# Side-chain changes in a nanobody against a cyanobacterial acetyltransferase

The starting design was a 118-residue nanobody directed at a GCN5-related N-acetyltransferase from Cyanophyceae. All structures and binding outcomes described here were predicted by computation, and none came from an assay.

Target sequence: MLQVTYKTNLDNVDWHQMKSVLRADAFDNGRSHAQLKKSFENSYATCIAYADNQIIGTARVLSDGVCNAYIVDVWTLTIYRRQGIARTMMQIILEKLKGQHVYLTQVASYLFTAQDRLMANS

Starting binder: QVQLQESGGGLVQPGGSLRLSCIASGRTLGILLMGWFRQVPGKERTFVSGIILMIANTYYVNSVKGRFTISRDRAKNTVYLQMNSLKPEDTAVYYCAALDIDDMEVYWGQGTQVTVSS

Computed backbone of the complex, before any changes:
């Protein structure tokens, strides 16, 4: 039975492992492990899903904490999809975003706002 | 894997009202957002309104604010679009859309015609 742990801090994150698993799952946009670390450290909120010590999901938020929040780097390792992992990460993250105008962006570049199309690339 | 069924379209006089419904069925566990788009023949599909199901945040294109209201019934996996003070410019095929966050796929309904005419 799959046991998934969700962490919202960045303590002891293996950034080399994150780079490797994102690249292997075709979710890599060319960032080095150091650039991934910087991206996550500069985020308003983060969630990383683990199966044992393996990173199997990410999500992070760009926000000033007041008005606009952009959810980015939403990813679940392909072999673990359709098990509610992304939904759980969103539950954790969305609790922190109450009162803000929320935008959803990702590798596929979808934005969902009053001016955006669900299928549009940015 | 997700099927969307719209209903509630029709013919109405200017100033009238219609209520659209969209029921999601199938593997709906990962649906995060639902919303409405509309399309006039010969033009691209454009955003009308959306809702984040978990937290009920709502979004509207400026031309419908104050006239249209989106809402949800989480128990029935259904969203509604209450359209009041309808204008001829609202005439279009209205499509329900849903974003499944687990596979990052957008699912569409078949569309329902709304016609506002004297």
């Amino acid at each position: 039975m799959l046991q998934v742990t969700y962490k919202t801090n960045l303590d002891n994150v293996d950034w080399h492992q994150m780079k490797s698993v994102l690249r292997a799952d075709a979710f890599d946009n060319g960032r080095s492990h150091a650039q991934l670390k910087k991206s996550f450290e500069n985020s308003y909120a983060t969630c990383i899903a683990y199966a044992d010590n393996q990173i199997i999901g990410t999500a992070r938020v760009l926000s000033d904490g007041v008005c606009n929040a952009y959810i980015v780097d939403v990813w679940t390792l392909t072999i673990y999809r359709r098990q509610g992992i992304a939904r759980t990460m969103m539950q954790i993250i969305l609790e922190k975003l109450k009162g803000q105008h929320v935008y959803l962006t990702q590798v596929a570049s979808y934005l969902f706002t009053a001016q955006d199309r669900l299928m549009a690339n940015s | 894997q997700v099927q969307l069924q719209e209903s509630g379209g029709g013919l109405v006089q200017p100033g009238g009202s219609l209520r659209l419904s969209c029921i999601a069925s199938g593997r709906t566990l990962g649906i995060l957002l639902m919303g409405w788009f509309r399309q006039v023949p010969g033009k691209e599909r454009t955003f009308v309104s959306g809702i984040i199901l978990m937290i009920a945040n709502t979004y509207y294109v400026n031309s419908v604010k104050g006239r249209f209201t989106i809402s949800r019934d989480r128990a029935k996996n259904t969203v509604y679009l209450q359209m009041n003070s309808l204008k001829p410019e609202d005439t279009a095929v209205y499509y329900c859309a849903a974003l499944d966050i687990d596979d990052m796929e957008v699912y569409w309904g078949q569309g329902t015609q709304v016609t506002v005419s004297s």

Numbering is sequential along each chain rather than by an antibody scheme, and every change was in the binder.

The binder's CDR1 and CDR2 loops lay along a target helix bearing R87, M90, Q91 and L94, and reached target strand residues V102 and L104. CDR3 met target V74, R82, A86 and Q106, with binder D103 forming a salt bridge to R82. From the framework, F47 touched target F112 and E44 paired with target R117.

## Trial 1

The model suggested that L to D at position 29, M to L at 34, I to Y at 101 and D to F at 102 together lowered affinity. No reliable binding arrangement emerged. Binder L29 had lain against target R87, I101 against target V74 and A86, and D102 against target R82, while M34 only grazed target F112. The new aromatic rings may have crowded CDR3, but no change was tested separately.

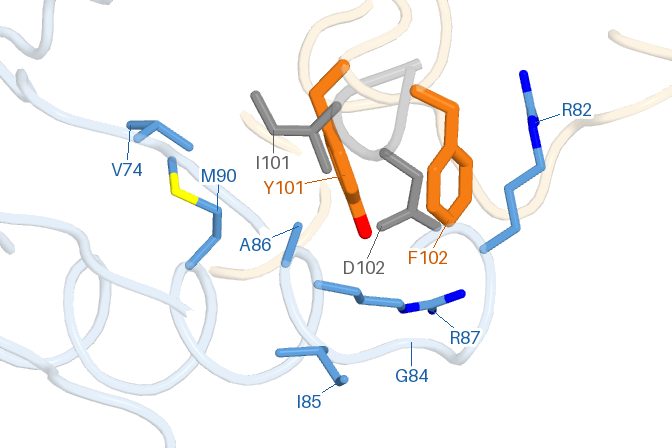
I to Y at 101 and D to F at 102 near target V74, R82 and A86, with old side chains gray, new ones orange and target residues blue. Each close-up shows one of several predicted models, with close polar atoms joined by dashes; a bond that most other predictions lack is treated as absent in the text.

## Trial 2

With Y to F at position 59 and I to T at 101, the complex was predicted to be less stable. Its geometry was uncertain. Binder Y59 had touched target H101 and hydrogen-bonded to the backbone of target V102. Phenylalanine lacks the hydroxyl for such a bond, and threonine offers less nonpolar surface to target V74 and A86, so either could have contributed.

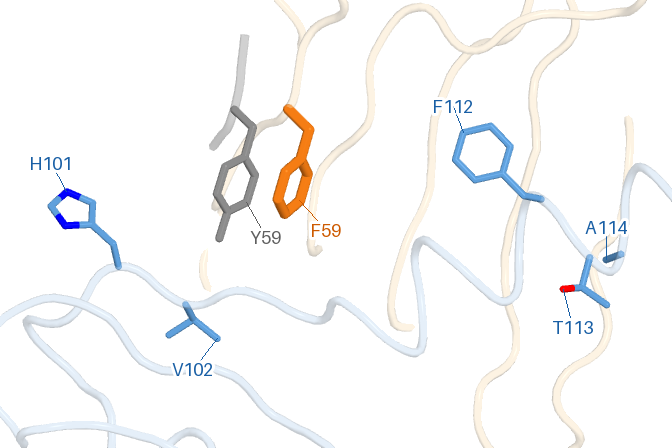
Y to F at 59, with target H101, V102 and F112.

## Trial 3

Introduced into the starting design, R to N at position 27 and M to F at 104 boosted predicted binding. Binder R27 had placed a positive charge near target R82, whereas neutral N27 rested against it. Binder F104 kept methionine's contact with target Q106 and added target F27 and V74. The binder shifted, bringing its D102 against target R81. Relief of repulsion and fuller packing were both plausible causes, and both changes were carried forward.

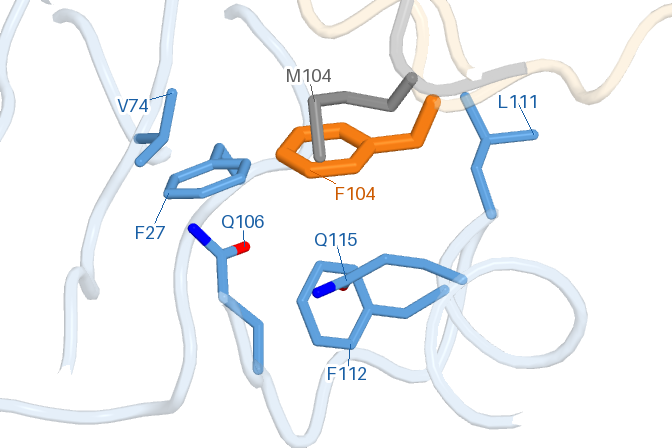
M to F at 104, with target F27, V74 and Q106.

## Trial 4

Changing L to Q at position 29, D to S at 102, D to E at 103 and F to L at 104 left modelled affinity far below that of the best design so far. The binder could not be placed with confidence. Its L29 had touched target G84, its D102 had hydrogen-bonded to target T76 and the backbone of R81 and R82, and its D103 had paired with target R82. These contacts and the new aromatic packing were all put at risk together.

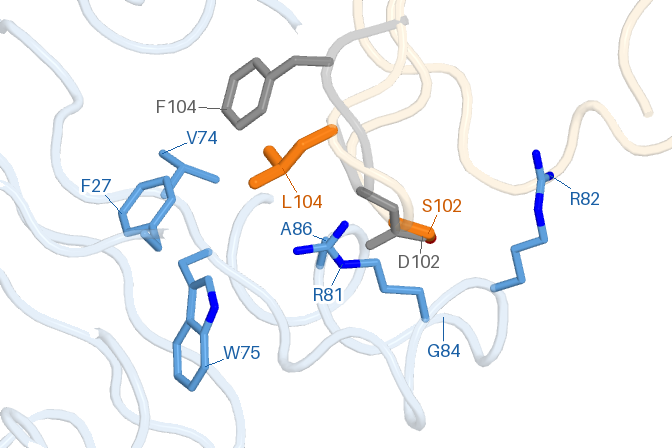
F to L at 104 and D to S at 102, with target F27, V74, R81 and R82.

## Trial 5

With L to I at position 29, the complex was expected to be about as stable as before. Isoleucine still touched target G84 and also reached R82, but the binder moved and its I101 left target M90. The gain and loss may have offset each other, and the change was not kept.

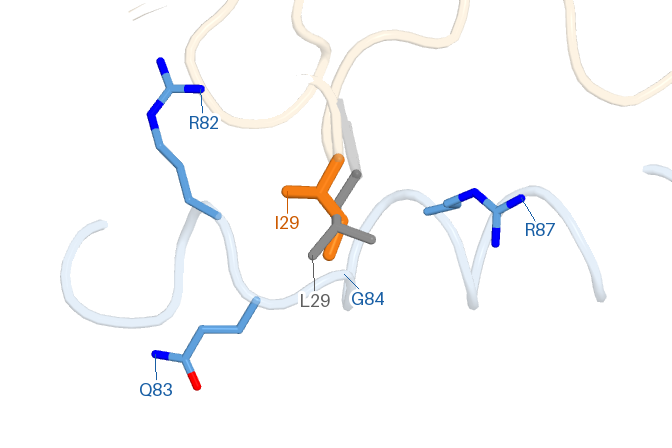
L to I at 29, with target R82, G84 and R87.

## Trial 6

Swapped into the best design so far, L to E at position 29 and I to L at 52 impaired predicted binding. Binder E29 gave up leucine's contact with target G84 and made a backbone hydrogen bond to target R87, but found no salt bridge among the nearby arginines. Binder L52 still met target V102, while binder I101 lost target M90. Reduced packing may have explained the decline.

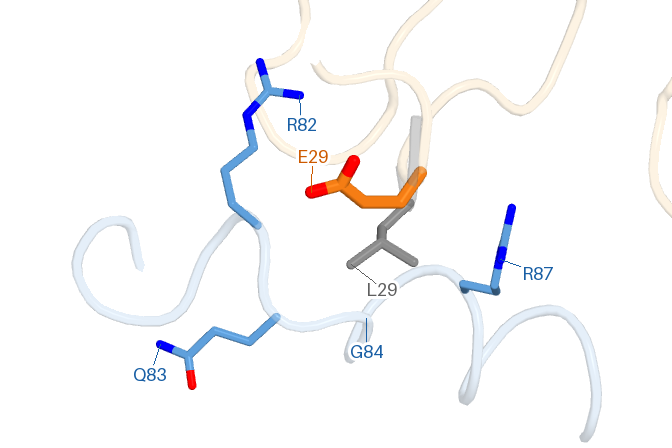
L to E at 29, with target R82, G84 and R87.

## Trial 7

The model indicated much lower affinity after I to H at position 55, I to Q at 101, D to M at 102 and V to T at 106. It gave no dependable complex. Binder I55 had covered target L94 and V102, and binder I101 target A86 and M90, nonpolar surfaces probably ill suited to polar replacements. Methionine also removed the carboxylate beside target T76. Binder V106 had made no lasting contact.

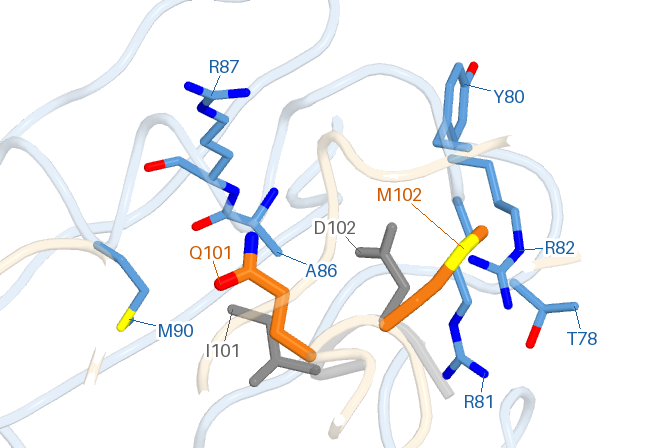
D to M at 102 and I to Q at 101, with the variant laid onto the earlier design's pose near target R81, R82, A86 and M90.

## Trial 8

A binder carrying N to T at position 27, I to T at 52, I to M at 101 and F to V at 104 was predicted to form a far less stable complex. Its placement was unresolved. The original residues had touched target R82, V102, the A86 and M90 patch, and the F27, V74 and Q106 patch, respectively. Valine was probably too small to stand in for the ring, although its effect was not isolated.

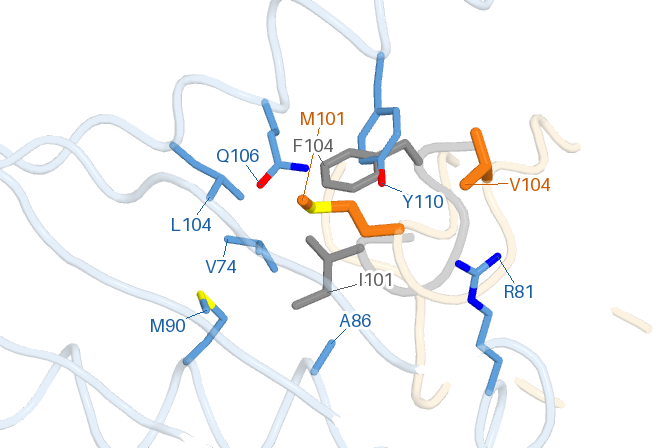
I to M at 101 and F to V at 104, with target V74, A86, M90 and Q106.

## Trial 9

On its own, D to Y at position 102 severely impaired predicted binding. No credible arrangement remained. The short, acidic aspartate had fitted against target R81, hydrogen-bonding to target T76 and the loop backbone. A large neutral ring presumably could not reproduce that fit.

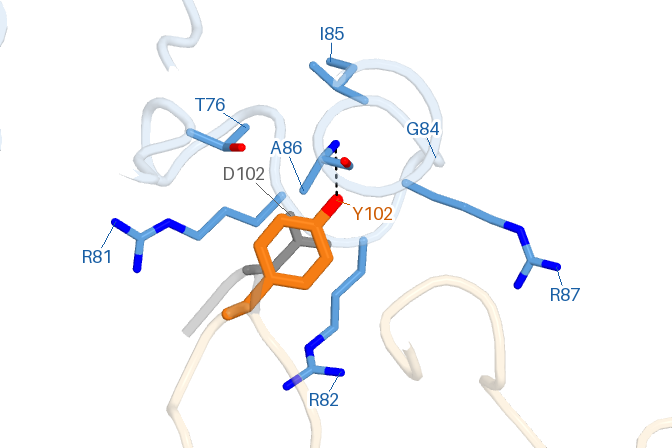
D to Y at 102, with target T76, R81 and R82.

## Trial 10

The model suggested that D to K at position 103 left affinity far lower. The binder's position again became uncertain. Lysine replaced the acidic partner of target R82 with a positive charge, probably turning attraction into repulsion.

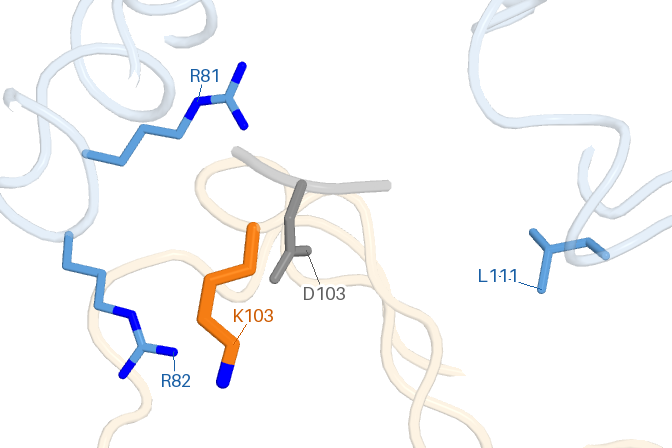
D to K at 103, with target R81 and R82.

## Trial 11

With I to M at position 55, the complex was predicted to be more stable. Isoleucine had touched target L94 and V102, whereas methionine lay along Q91, L94 and E95 of the target helix. As the binder shifted, its I52 gained target L94 and its L29 gained target R82 and R87, although its L32 and M54 lost some packing. The longer, flexible side chain apparently allowed a better overall fit, and it was carried forward.

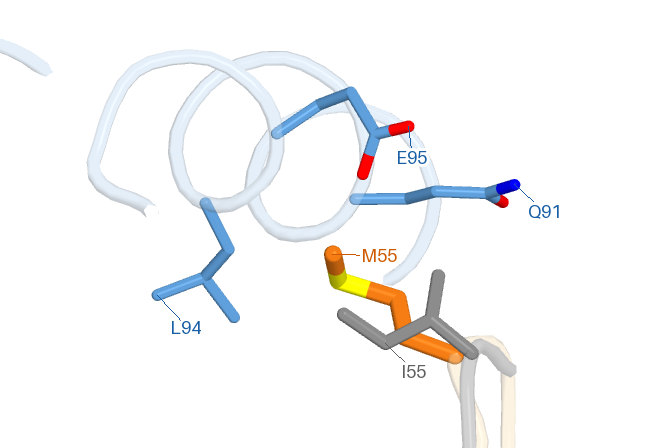
I to M at 55, with the old binder laid onto the new pose beside target Q91, L94 and E95.

## Trial 12

Added to the best design so far, L to I at position 29 and L to A at 99 weakened predicted binding. Binder I29 exchanged target Q83 for G84, while binder A99 largely lost leucine's contact with target V107. The binder shifted and its M55 left target Q91 and E95, despite new packing by binder L32 and L33. Since I29 had been neutral earlier, shortening residue 99 was the likelier cause.

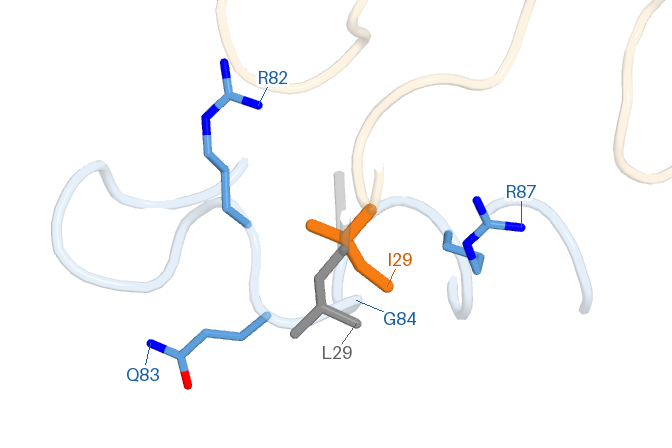
L to I at 29, with target R82, Q83, G84 and R87.

## Trial 13

Modelled affinity rose with L to I at position 29, G to S at 30, M to L at 54 and N to L at 57. Binder L54 added target M90 and L94 to methionine's contacts with R87 and Q91. Binder L57 met target V102, where asparagine had lacked a steady partner. Binder I29 lay against target R82 and G84, and binder S30 remained peripheral.

In the shifted complex, binder Y59 regained its hydrogen bond to target V102, and binder M55 traded target Q91 and E95 for K98. Broader nonpolar coverage was a plausible explanation, though no single change could be credited. All four were carried forward.

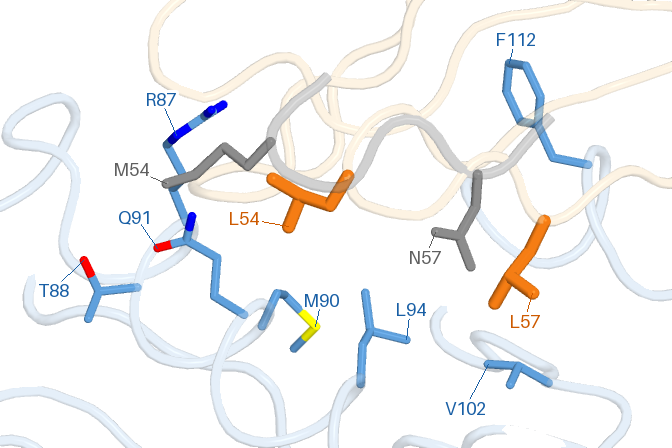
M to L at 54 and N to L at 57, with target R87, M90, Q91, L94 and V102.

## Trial 14

With D to I at position 102, the complex was expected to be much less stable. No well-defined structure resulted. Isoleucine's side chain cannot hydrogen-bond to target T76 or the R82 backbone. Together with the tyrosine result, this suggested that nonpolar bulk could not replace aspartate's polar interactions.

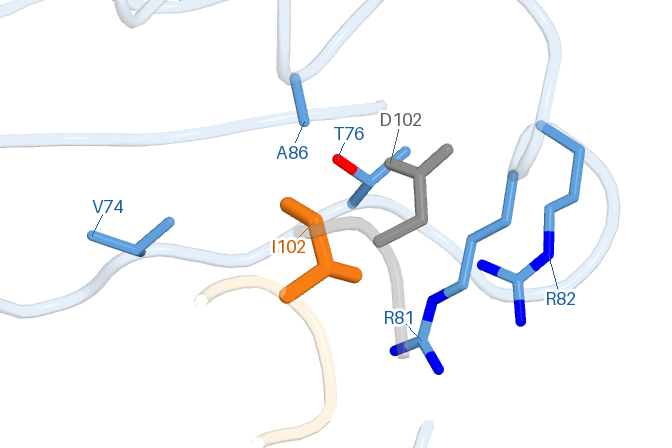
D to I at 102, with target T76, R81 and R82.

## Trial 15

Made together, G to N at position 35, L to V at 54, D to E at 102 and Y to E at 107 impaired predicted binding. Binder E102 kept hydrogen bonds to the target loop but lost the one to target T76. The smaller V54 retained only target R87, and binder L57 and Y59 lost interactions with target V102. Positions 35 and 107 made little contact before or after. Glutamate seemed a partial substitute for aspartate, but its own cost was unknown.

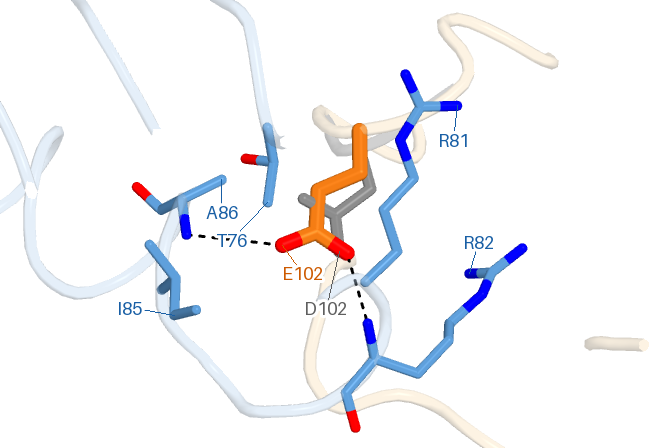
D to E at 102, with target T76, R81, R82 and A86.

## Trial 16

The model suggested that L to F at position 33 and D to E at 100 left affinity far lower. Binder F33 lost leucine's contact with target F112, while binder E100 preserved the salt bridge to target R82. After a shift, binder D103 paired with target R81, but binder D102 lost its backbone hydrogen bond there. These modest differences did not fully explain so large a drop.

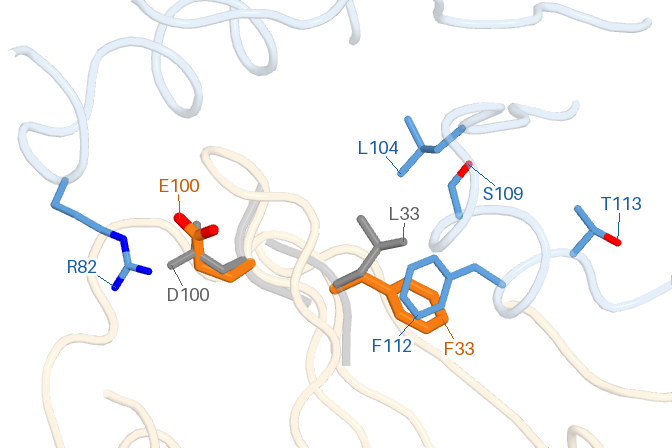
L to F at 33 and D to E at 100, with target R82, L104 and F112.

## Trial 17

With Y to N at position 59 and F to L at 104, the predicted complex was far less stable. Binder N59 touched target R117 instead of packing against and hydrogen-bonding to target V102. Leucine at 104 kept target Q106 but lost V74. Both replacements probably lacked the reach of the aromatic side chains.

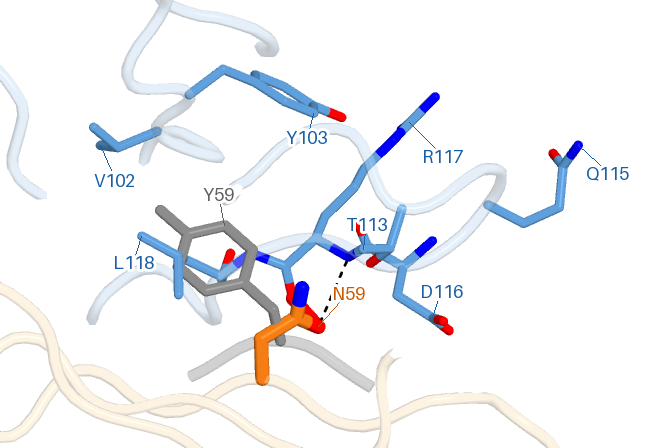
Y to N at 59, with target V102 and R117.

## Trial 18

Swapped in alone, L to I at position 33 reduced predicted binding. Leucine had rested on target F112, whereas isoleucine only brushed target L104. Because phenylalanine had also lost that contact, leucine's shape seemed to matter beyond its nonpolar character.

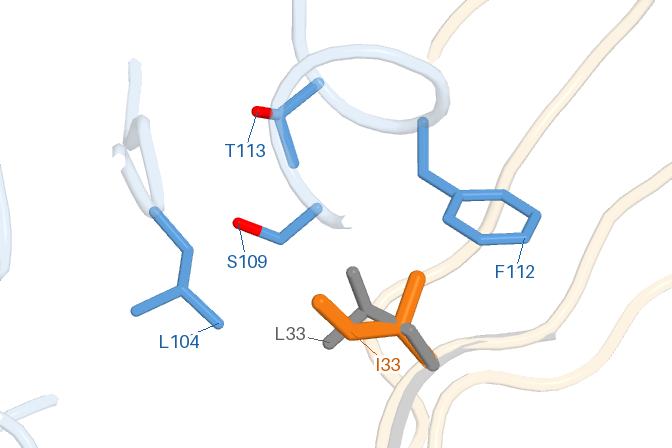
L to I at 33, with target L104 and F112.

## Trial 19

Modelled affinity fell steeply with S to T at position 30, L to F at 32, L to P at 99 and F to V at 104. Binder T30 gained target R82, binder F32 exchanged target R87 for L104, and binder P99 reached target V107 and Y110. However, binder V104 lost target V74 and Q106, and binder L54 left target M90. Those losses may have outweighed the gains, and proline may also have constrained CDR3.

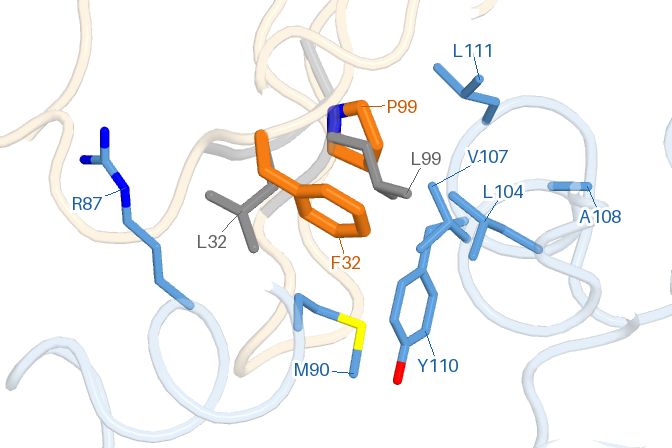
L to P at 99 and L to F at 32, with target M90, L104, V107 and Y110.

## The final design and what the target favored

The best design overall came from trial 13 and included the changes from trials 3 and 11. It was predicted to bind far better than the starting design, with a confidently modelled interface.

Final binder: QVQLQESGGGLVQPGGSLRLSCIASGNTISILLMGWFRQVPGKERTFVSGIILLMALTYYVNSVKGRFTISRDRAKNTVYLQMNSLKPEDTAVYYCAALDIDDFEVYWGQGTQVTVSS

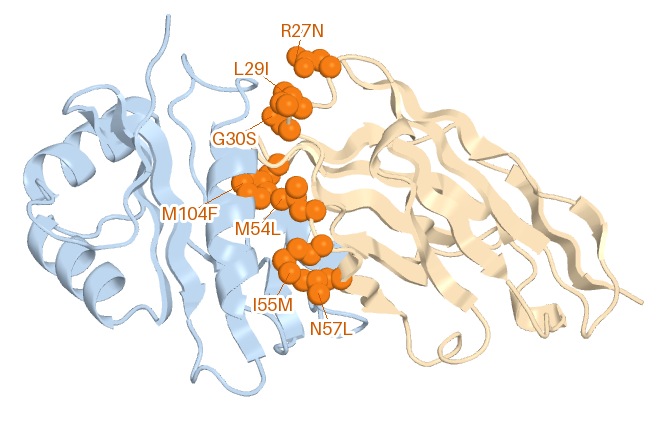
The final complex, with the target pale blue, the binder pale orange and side chains differing from the start as orange spheres.

The predictions favored acidic and neutral binder residues around target R81 and R82. Binder D100 and D103 formed salt bridges, D102 supplied short-range hydrogen bonds to target T76 and the loop backbone, and N27 avoided a like charge. Tyrosine or isoleucine at 102 and lysine at 103 were each strongly disfavored.

Elsewhere, the predictions favored well-fitted nonpolar side chains. Binder L32, L54 and M55 covered the target helix from R87 to L94, L57 and Y59 met target V102, and L33 rested on target F112. Binder I101 and F104 flanked target V74, while position 29 accepted leucine or isoleucine. Reshaping residue 33 was unfavorable. Smaller residues at 59 or 104 and replacements for I101 also appeared best avoided, though these were tested only alongside other changes.